The starting design is a nanobody set against a bacterial response regulatory domain-containing protein. The structures are computed, and every change in binding described here is a prediction, with no measurement behind it.

Target sequence: MPKVLLVEDDEMLHGMYTQKFKTQGYEVVSAYNGADGIKLAEAEHPDVILLDVIMPKMDGFVALKKLRKGSTTAKIPVILLTNLGQEEDVRKGRELGADDYFIKANHTPTEVVEKVKALLNK

Starting nanobody: EVQLVESGGRLVRTGGSLRLSCAASGSLSSMKLLGWFRQAPGKEREVVALIFIRTDITWHADFVKGRFTISRDNAKNTVYLQMNSLKPEDTAVYYCAAREIGKSPPYWGQGTQVTVSS

This is the structural model for those sequences.
Amino acid sequence: MPKVLLVEDDEMLHGMYTQKFKTQGYEVVSAYNGADGIKLAEAEHPDVILLDVIMPKMDGFVALKKLRKGSTTAKIPVILLTNLGQEEDVRKGRELGADDYFIKANHTPTEVVEKVKALLNK
Amino acid sequence: EVQLVESGGRLVRTGGSLRLSCAASGSLSSMKLLGWFRQAPGKEREVVALIFIRTDITWHADFVKGRFTISRDNAKNTVYLQMNSLKPEDTAVYYCAAREIGKSPPYWGQGTQVTVSS
Repeated sequence: MPKVLLVEDDEMLHGMYTQKFKTQGYEVVSAYNGADGIKLAEAEHPDVILLDVIMPKMDGFVALKKLRKGSTTAKIPVILLTNLGQEEDVRKGRELGADDYFIKANHTPTEVVEKVKALLNK
Repeated sequence: EVQLVESGGRLVRTGGSLRLSCAASGSLSSMKLLGWFRQAPGKEREVVALIFIRTDITWHADFVKGRFTISRDNAKNTVYLQMNSLKPEDTAVYYCAAREIGKSPPYWGQGTQVTVSS
């Protein structure tokens, strides 16, 4: 059973993605901030991480950088899932090692799940 | 601080329609995200529909596909849920929720009861 770590501080969006991934046969591990996201990535060994960029204290770019430096987490696929859509922000995410970058308001949860399926089939 | 007040919940027959309203005490344009949630007795609260304020993009849960529509009226600071083809399984307390830009957690209304009889 594929395991998704969802790192998202917005309870409303968190519920939306969790409902969709669970109905599609995924186990969902939830983190509501970047620090917990890193801890759970190490503890749960998820198959993919969905990571919000804008979060209090530790933004998603900082969390991604830390994940890429961790010996047990460095190779876990990461999709940045955020409302930051400027070209510079997308480029920054790619440079830090994100596997994909989705602007939340432009994509349905179905589209996000399909990208995760495609990513995991590689 | 934003206060949300739901209204419009009542008893309806299977196949019927109902529109819920959620009045906000503040401007909806300062919100990031608005939505409707529901909770049936003995079940976890679940998201029904969301709307992103800046883009007007909406999302609806699969279990209401094609039957419910979220919308809003910024001039009235009100968000709506149009509910069609109601089924007994739609019986629940419906909650309005709003997330302000840069703030967590969301504001929640007190809920409005929708009961669908067979």

Numbering runs sequentially along each chain and follows no antibody scheme. Binder L33, F37, L50, A97 and P106 gather around the target's helical M12, while V47, L50 and W59 cover target M16. In CDR2, F52 and I57 lean on target A105. Binder K32 pairs with target D10, R99 with target D9 and D10, and D62 with target K20. Each variant is made from the best design so far, the template, and compared with it.

## L50->M and F52->L

The variant carrying L50->M and F52->L loses predicted affinity. In the template's CDR2, L50 rests on target M12 and M16, and F52 on target L13 and A105. The variant cannot be placed reliably, so there are no new contacts to read, and the loss cannot be assigned to either mutation.

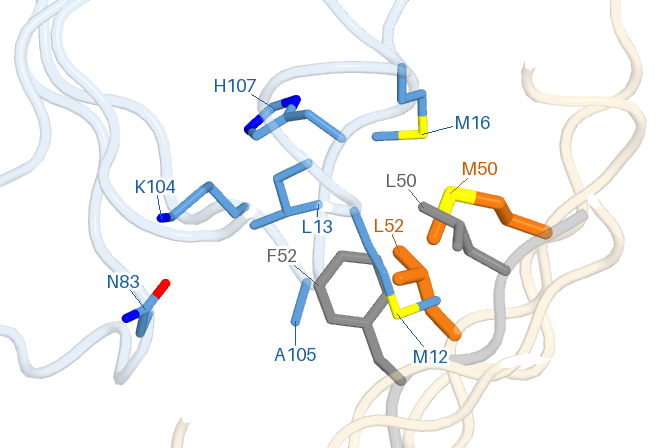
L50->M and F52->L near target M12, L13, M16 and A105, with old side chains gray, new ones orange and target residues blue. In every panel, a dashed line is a polar contact in that particular model; the text follows the consensus of the predictions, so the two can differ.

## I57->M and P106->N

With I57->M and P106->N, predicted affinity rises sharply. Binder I57 lies against target A105, whereas the longer methionine reaches target H107 and T108. In CDR3, proline touches target E11 and M12; asparagine keeps M12 and donates a hydrogen bond to target D10, which proline cannot do. Binder T55 also gains a hydrogen bond to the target's A105 backbone. Either mutation could account for the gain, and both enter the template.

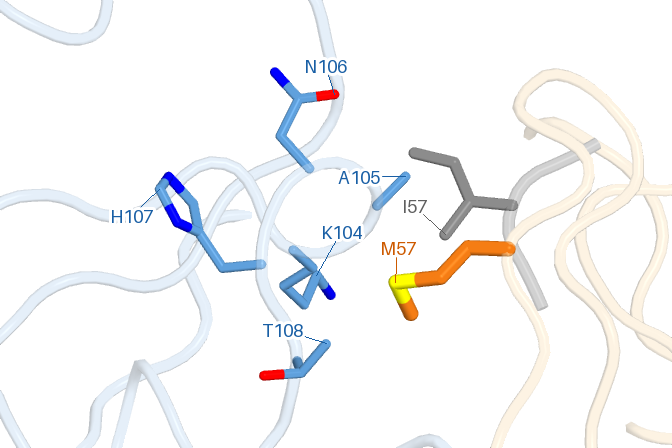
I57->M beside target A105, H107 and T108.

## R99->D

If R99->D is made, the template is expected to remain much the better binder. R99, in CDR3, forms salt bridges with target D9 and D10, and the aspartate variant has no dependable binding geometry. A carboxylate facing that acidic loop probably turns attraction into repulsion.

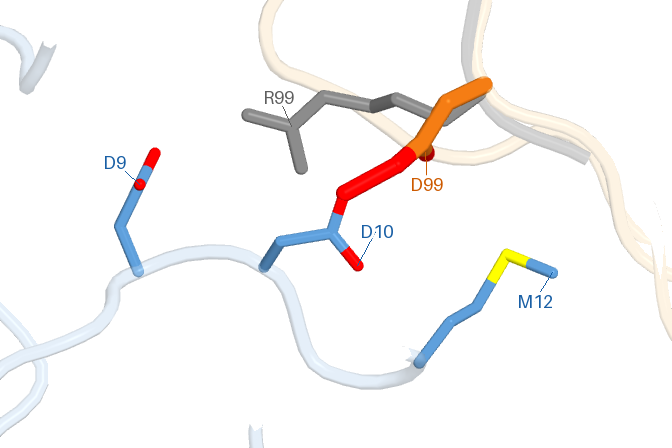
R99->D with target D9, D10 and M12.

## M57->R and R99->K

For M57->R with R99->K, the affinity prediction is steeply down. Binder R57 trades the packing on target H107 and T108 for contact with target N106, including a hydrogen bond to its backbone. K99 still touches target D10 but lacks arginine's salt bridges. Binder F52 also leaves target A105, and T55 loses its hydrogen bond there. Both sites are disturbed, so this variant alone cannot apportion the cost.

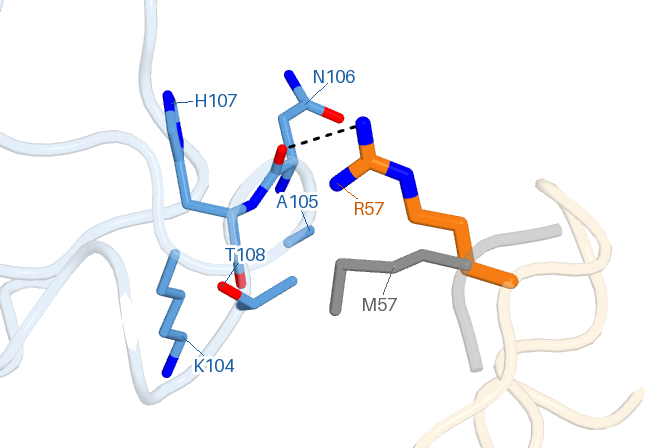
M57->R beside target N106, H107 and T108.

## N106->Y

The N106->Y variant of the binder loses affinity in the model. Tyrosine keeps the hydrogen bond to target D10 and the contact with M12, and adds packing against D10. However, binder A97 comes off M12, and R99 no longer lies against D10. The ring may be crowding its CDR3 neighbours.

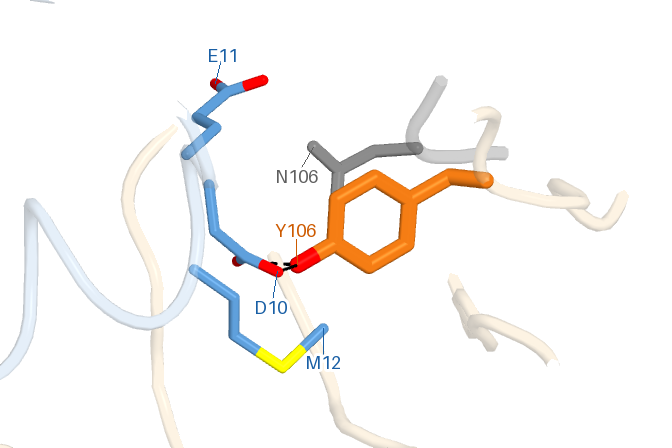
Binder N106->Y with target D10, E11 and M12.

## F52->L

As a result of F52->L alone, computed affinity decreases. The template's phenyl ring spans target L13, M16 and A105, while leucine finds no lasting contact. Nearby binder T55 loses its hold on A105 too. Leucine is hydrophobic but seems too small to bridge this patch.

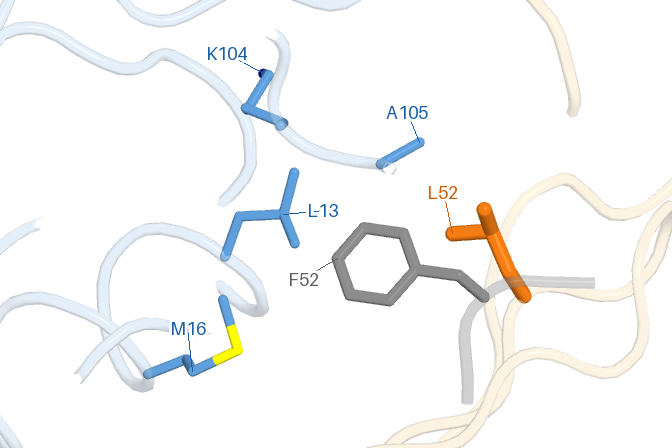
F52->L among target L13, M16 and A105.

## L34->K

Making L34->K leaves the template ahead in predicted binding. Both side chains at this CDR1 position only graze target M12. Around them, binder K32 loses its salt bridge to target D10, and binder N106 slips off M12. The cost looks indirect, perhaps because a charge here unsettles the nanobody's own packing.

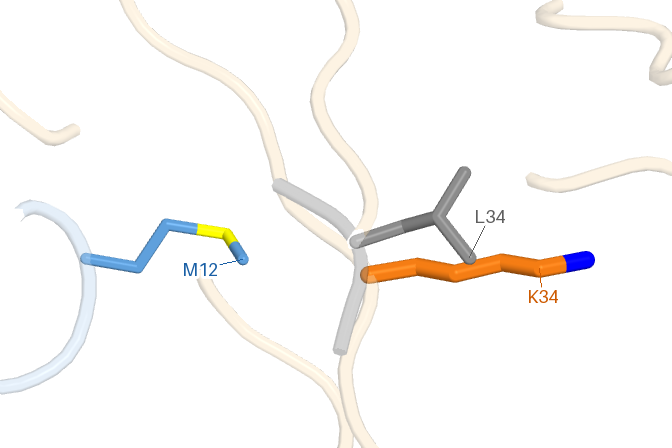
L34->K near target M12.

## M57->D

The prediction for M57->D is lower affinity. Methionine lies along target H107 and T108, but aspartate makes no consistent contact. Binder F52 and T55 again lose their respective packing and hydrogen bond at target A105. A short, charged side chain apparently cannot supply the nonpolar reach that helps seat CDR2.

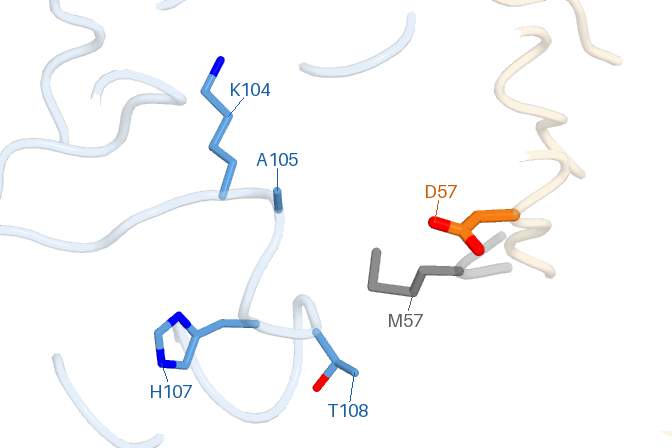
M57->D beside target A105, H107 and T108.

## P105->G and N106->H

The binder with P105->G and N106->H loses modelled affinity. Neither proline nor glycine at 105 engages the target steadily. Histidine retains asparagine's hydrogen bond to target D10 and its contact with M12, and adds packing on D10 and E11, so the contacts do not explain the loss. Glycine may loosen CDR3, but its effect is not isolated.

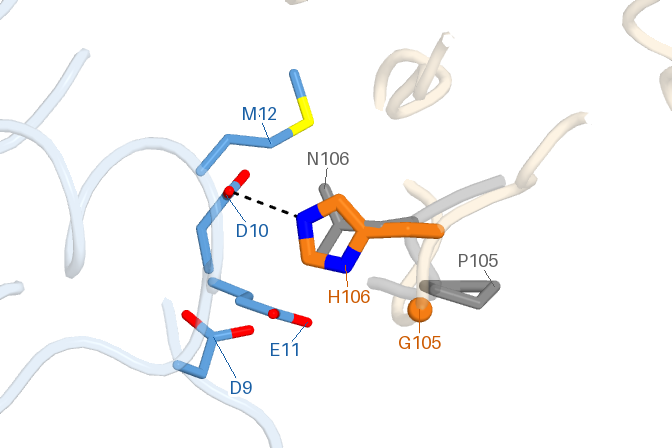
Binder P105->G and N106->H with target D9, D10, E11 and M12.

## L34->N and G35->D

With L34->N and G35->D, predicted affinity falls sharply. Both original CDR1 residues merely brush target M12, and the variant yields no trustworthy pose. Polar groups may be poorly tolerated beside that methionine, or may disturb the nanobody's fold; the two mutations cannot be separated here.

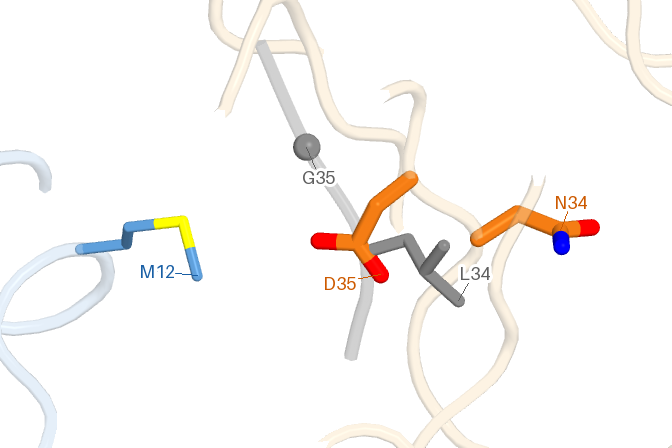
L34->N and G35->D near target M12.

## L34->V

If L34->V is made, the variant is expected to bind about as well as the template. Valine skims target M12 as leucine does, and binder N106 loses its M12 contact at no evident cost. Set beside lysine, this suggests that a modest aliphatic side chain suffices at 34. The template keeps leucine.

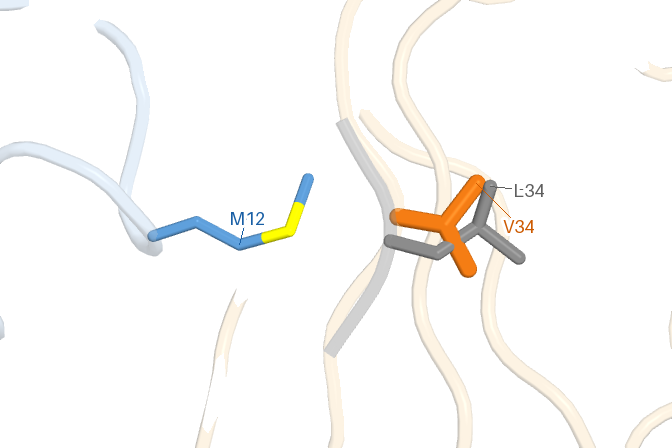
L34->V near target M12.

## R99->K

For R99->K alone, computed affinity is down. Lysine stays against target D10, but the salt bridges to D9 and D10 disappear, as does binder K32's bridge to D10. Positive charge seems insufficient without arginine's reach and broad guanidinium group. The drop is smaller than when M57->R accompanies it, suggesting that R57 carries its own cost.

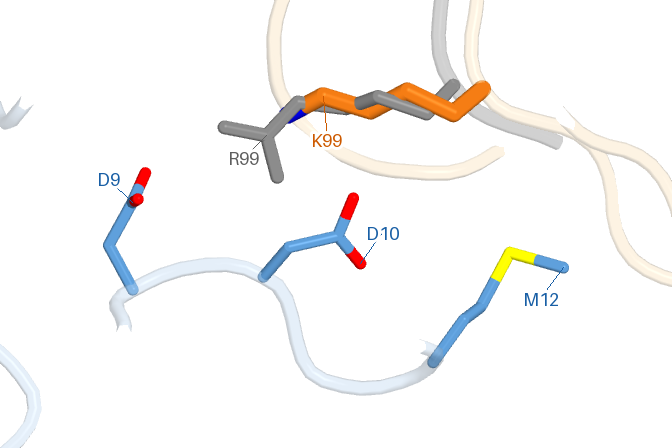
R99->K with target D9, D10 and M12.

## T55->Y

The T55->Y variant is predicted to lose affinity. Threonine, in CDR2, both touches target A105 and hydrogen-bonds to its backbone. Tyrosine keeps only the packing, and binder F52 loses contact with A105. The tyrosine hydroxyl probably sits too far out to replace threonine's.

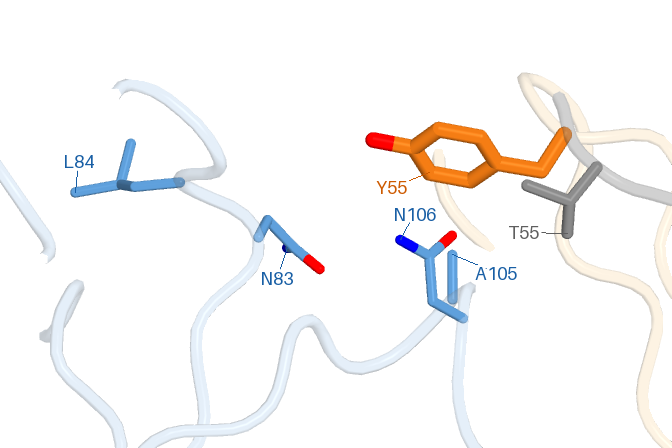
T55->Y beside target L84 and A105.

## L34->W and T55->I

As a result of L34->W and T55->I, modelled affinity drops a long way. In the template, L34 is at the fringe of target M12 and T55 bonds to the target's A105 backbone. The variant's placement is too uncertain to interpret. Isoleucine lacks the hydroxyl and tryptophan may be too bulky, but their shares of the loss are unknown.

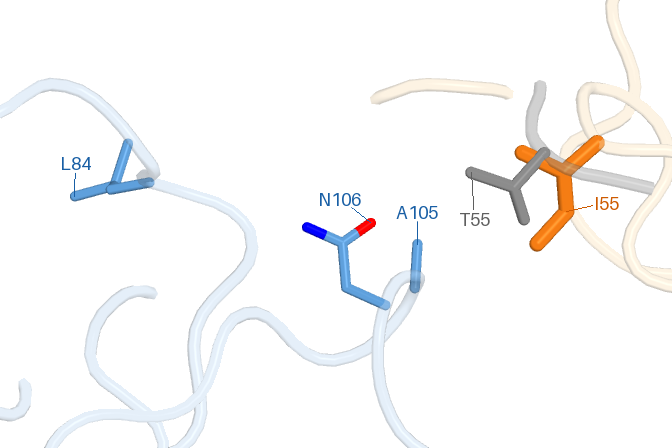
T55->I beside target L84, A105 and N106.

## K32->E

With K32->E in place, the variant is expected to bind better than the template. This CDR1 lysine pairs with target D10 but also sits near the like charge of target K104. Glutamate gives up the salt bridge and only lightly touches target N83, L84 and A105, while binder R54 gains packing and a backbone hydrogen bond at L84. Relief of the repulsion, along with those contacts, plausibly outweighs the lost bridge. E32 joins the template.

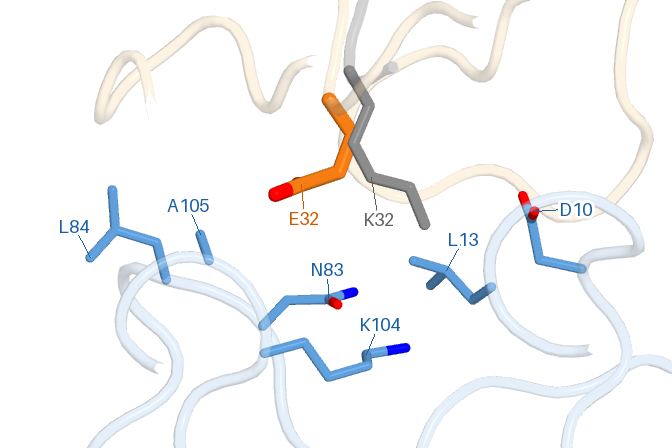
K32->E among target D10, N83, L84, K104 and A105.

## W59->Y

The prediction for W59->Y is higher affinity. Tyrosine preserves tryptophan's packing on target M16 and P109 and turns the contact with target Q19 into a hydrogen bond. In the framework, V47 gains a backbone hydrogen bond to Q19, and D62 exchanges its own for a salt bridge with target K20. Binder R54 loses its hydrogen bond to target L84, but the smaller ring may let the nanobody settle better along the helix. Y59 is carried forward.

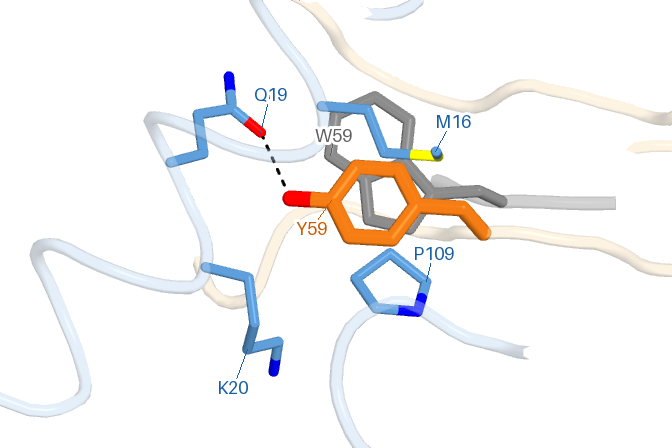
W59->Y with target M16, Q19, K20 and P109.

## Y59->V

The Y59->V variant roughly keeps its predicted affinity. Valine still contacts target M16 and P109 but cannot make tyrosine's hydrogen bond to Q19. Binder M57 picks up target A105 and N106, while L50 leaves target M12. The hydrogen bond therefore looks dispensable, and a side chain smaller than tryptophan may matter more. The template retains tyrosine.

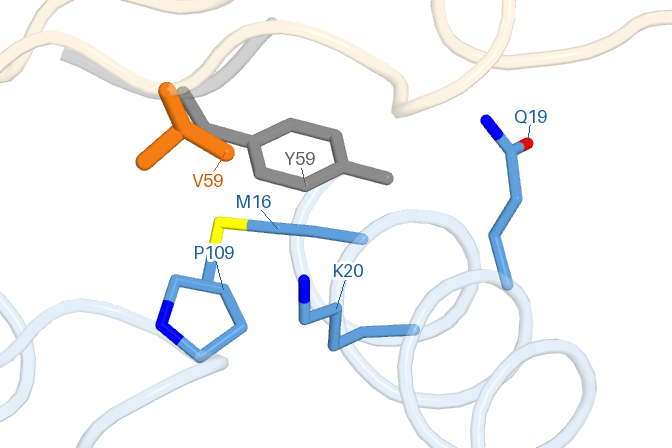
Y59->V with target M16, Q19, K20 and P109.

## What the target favors

The best design of the series carries K32->E, I57->M, W59->Y and P106->N. It is predicted to bind far better than the starting nanobody, and its interface is modelled with confidence.

Final nanobody: EVQLVESGGRLVRTGGSLRLSCAASGSLSSMELLGWFRQAPGKEREVVALIFIRTDMTYHADFVKGRFTISRDNAKNTVYLQMNSLKPEDTAVYYCAAREIGKSPNYWGQGTQVTVSS

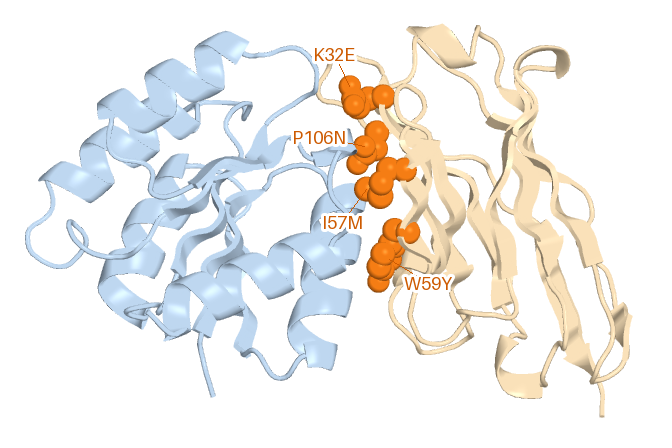
The whole final complex, with the target pale blue, the binder pale orange and the side chains that differ from the start as orange spheres.

The predictions favor a hydrophobic cover over target M12, L13 and M16, supplied here by binder L33, F37, L50, F52 and A97. Phenylalanine is preferred to leucine at 52, and tyrosine or valine serves at 59, against target M16 and P109. Along target A105 to T108, they favor threonine at binder 55 for its hydrogen bond to the backbone, and a long, uncharged methionine at 57.

At the target's acidic E8, D9 and D10, the preferred partner is arginine at binder 99, with a compact hydrogen-bonding asparagine at 106. Positive charge is not favored everywhere, though: at binder 32, near target K104, glutamate fares better than lysine.

The predictions argue against aspartate or even lysine at binder 99, charged residues at 57, and tyrosine at 55 or 106. Binder 34 is best left as leucine or valine, although it hardly meets the target.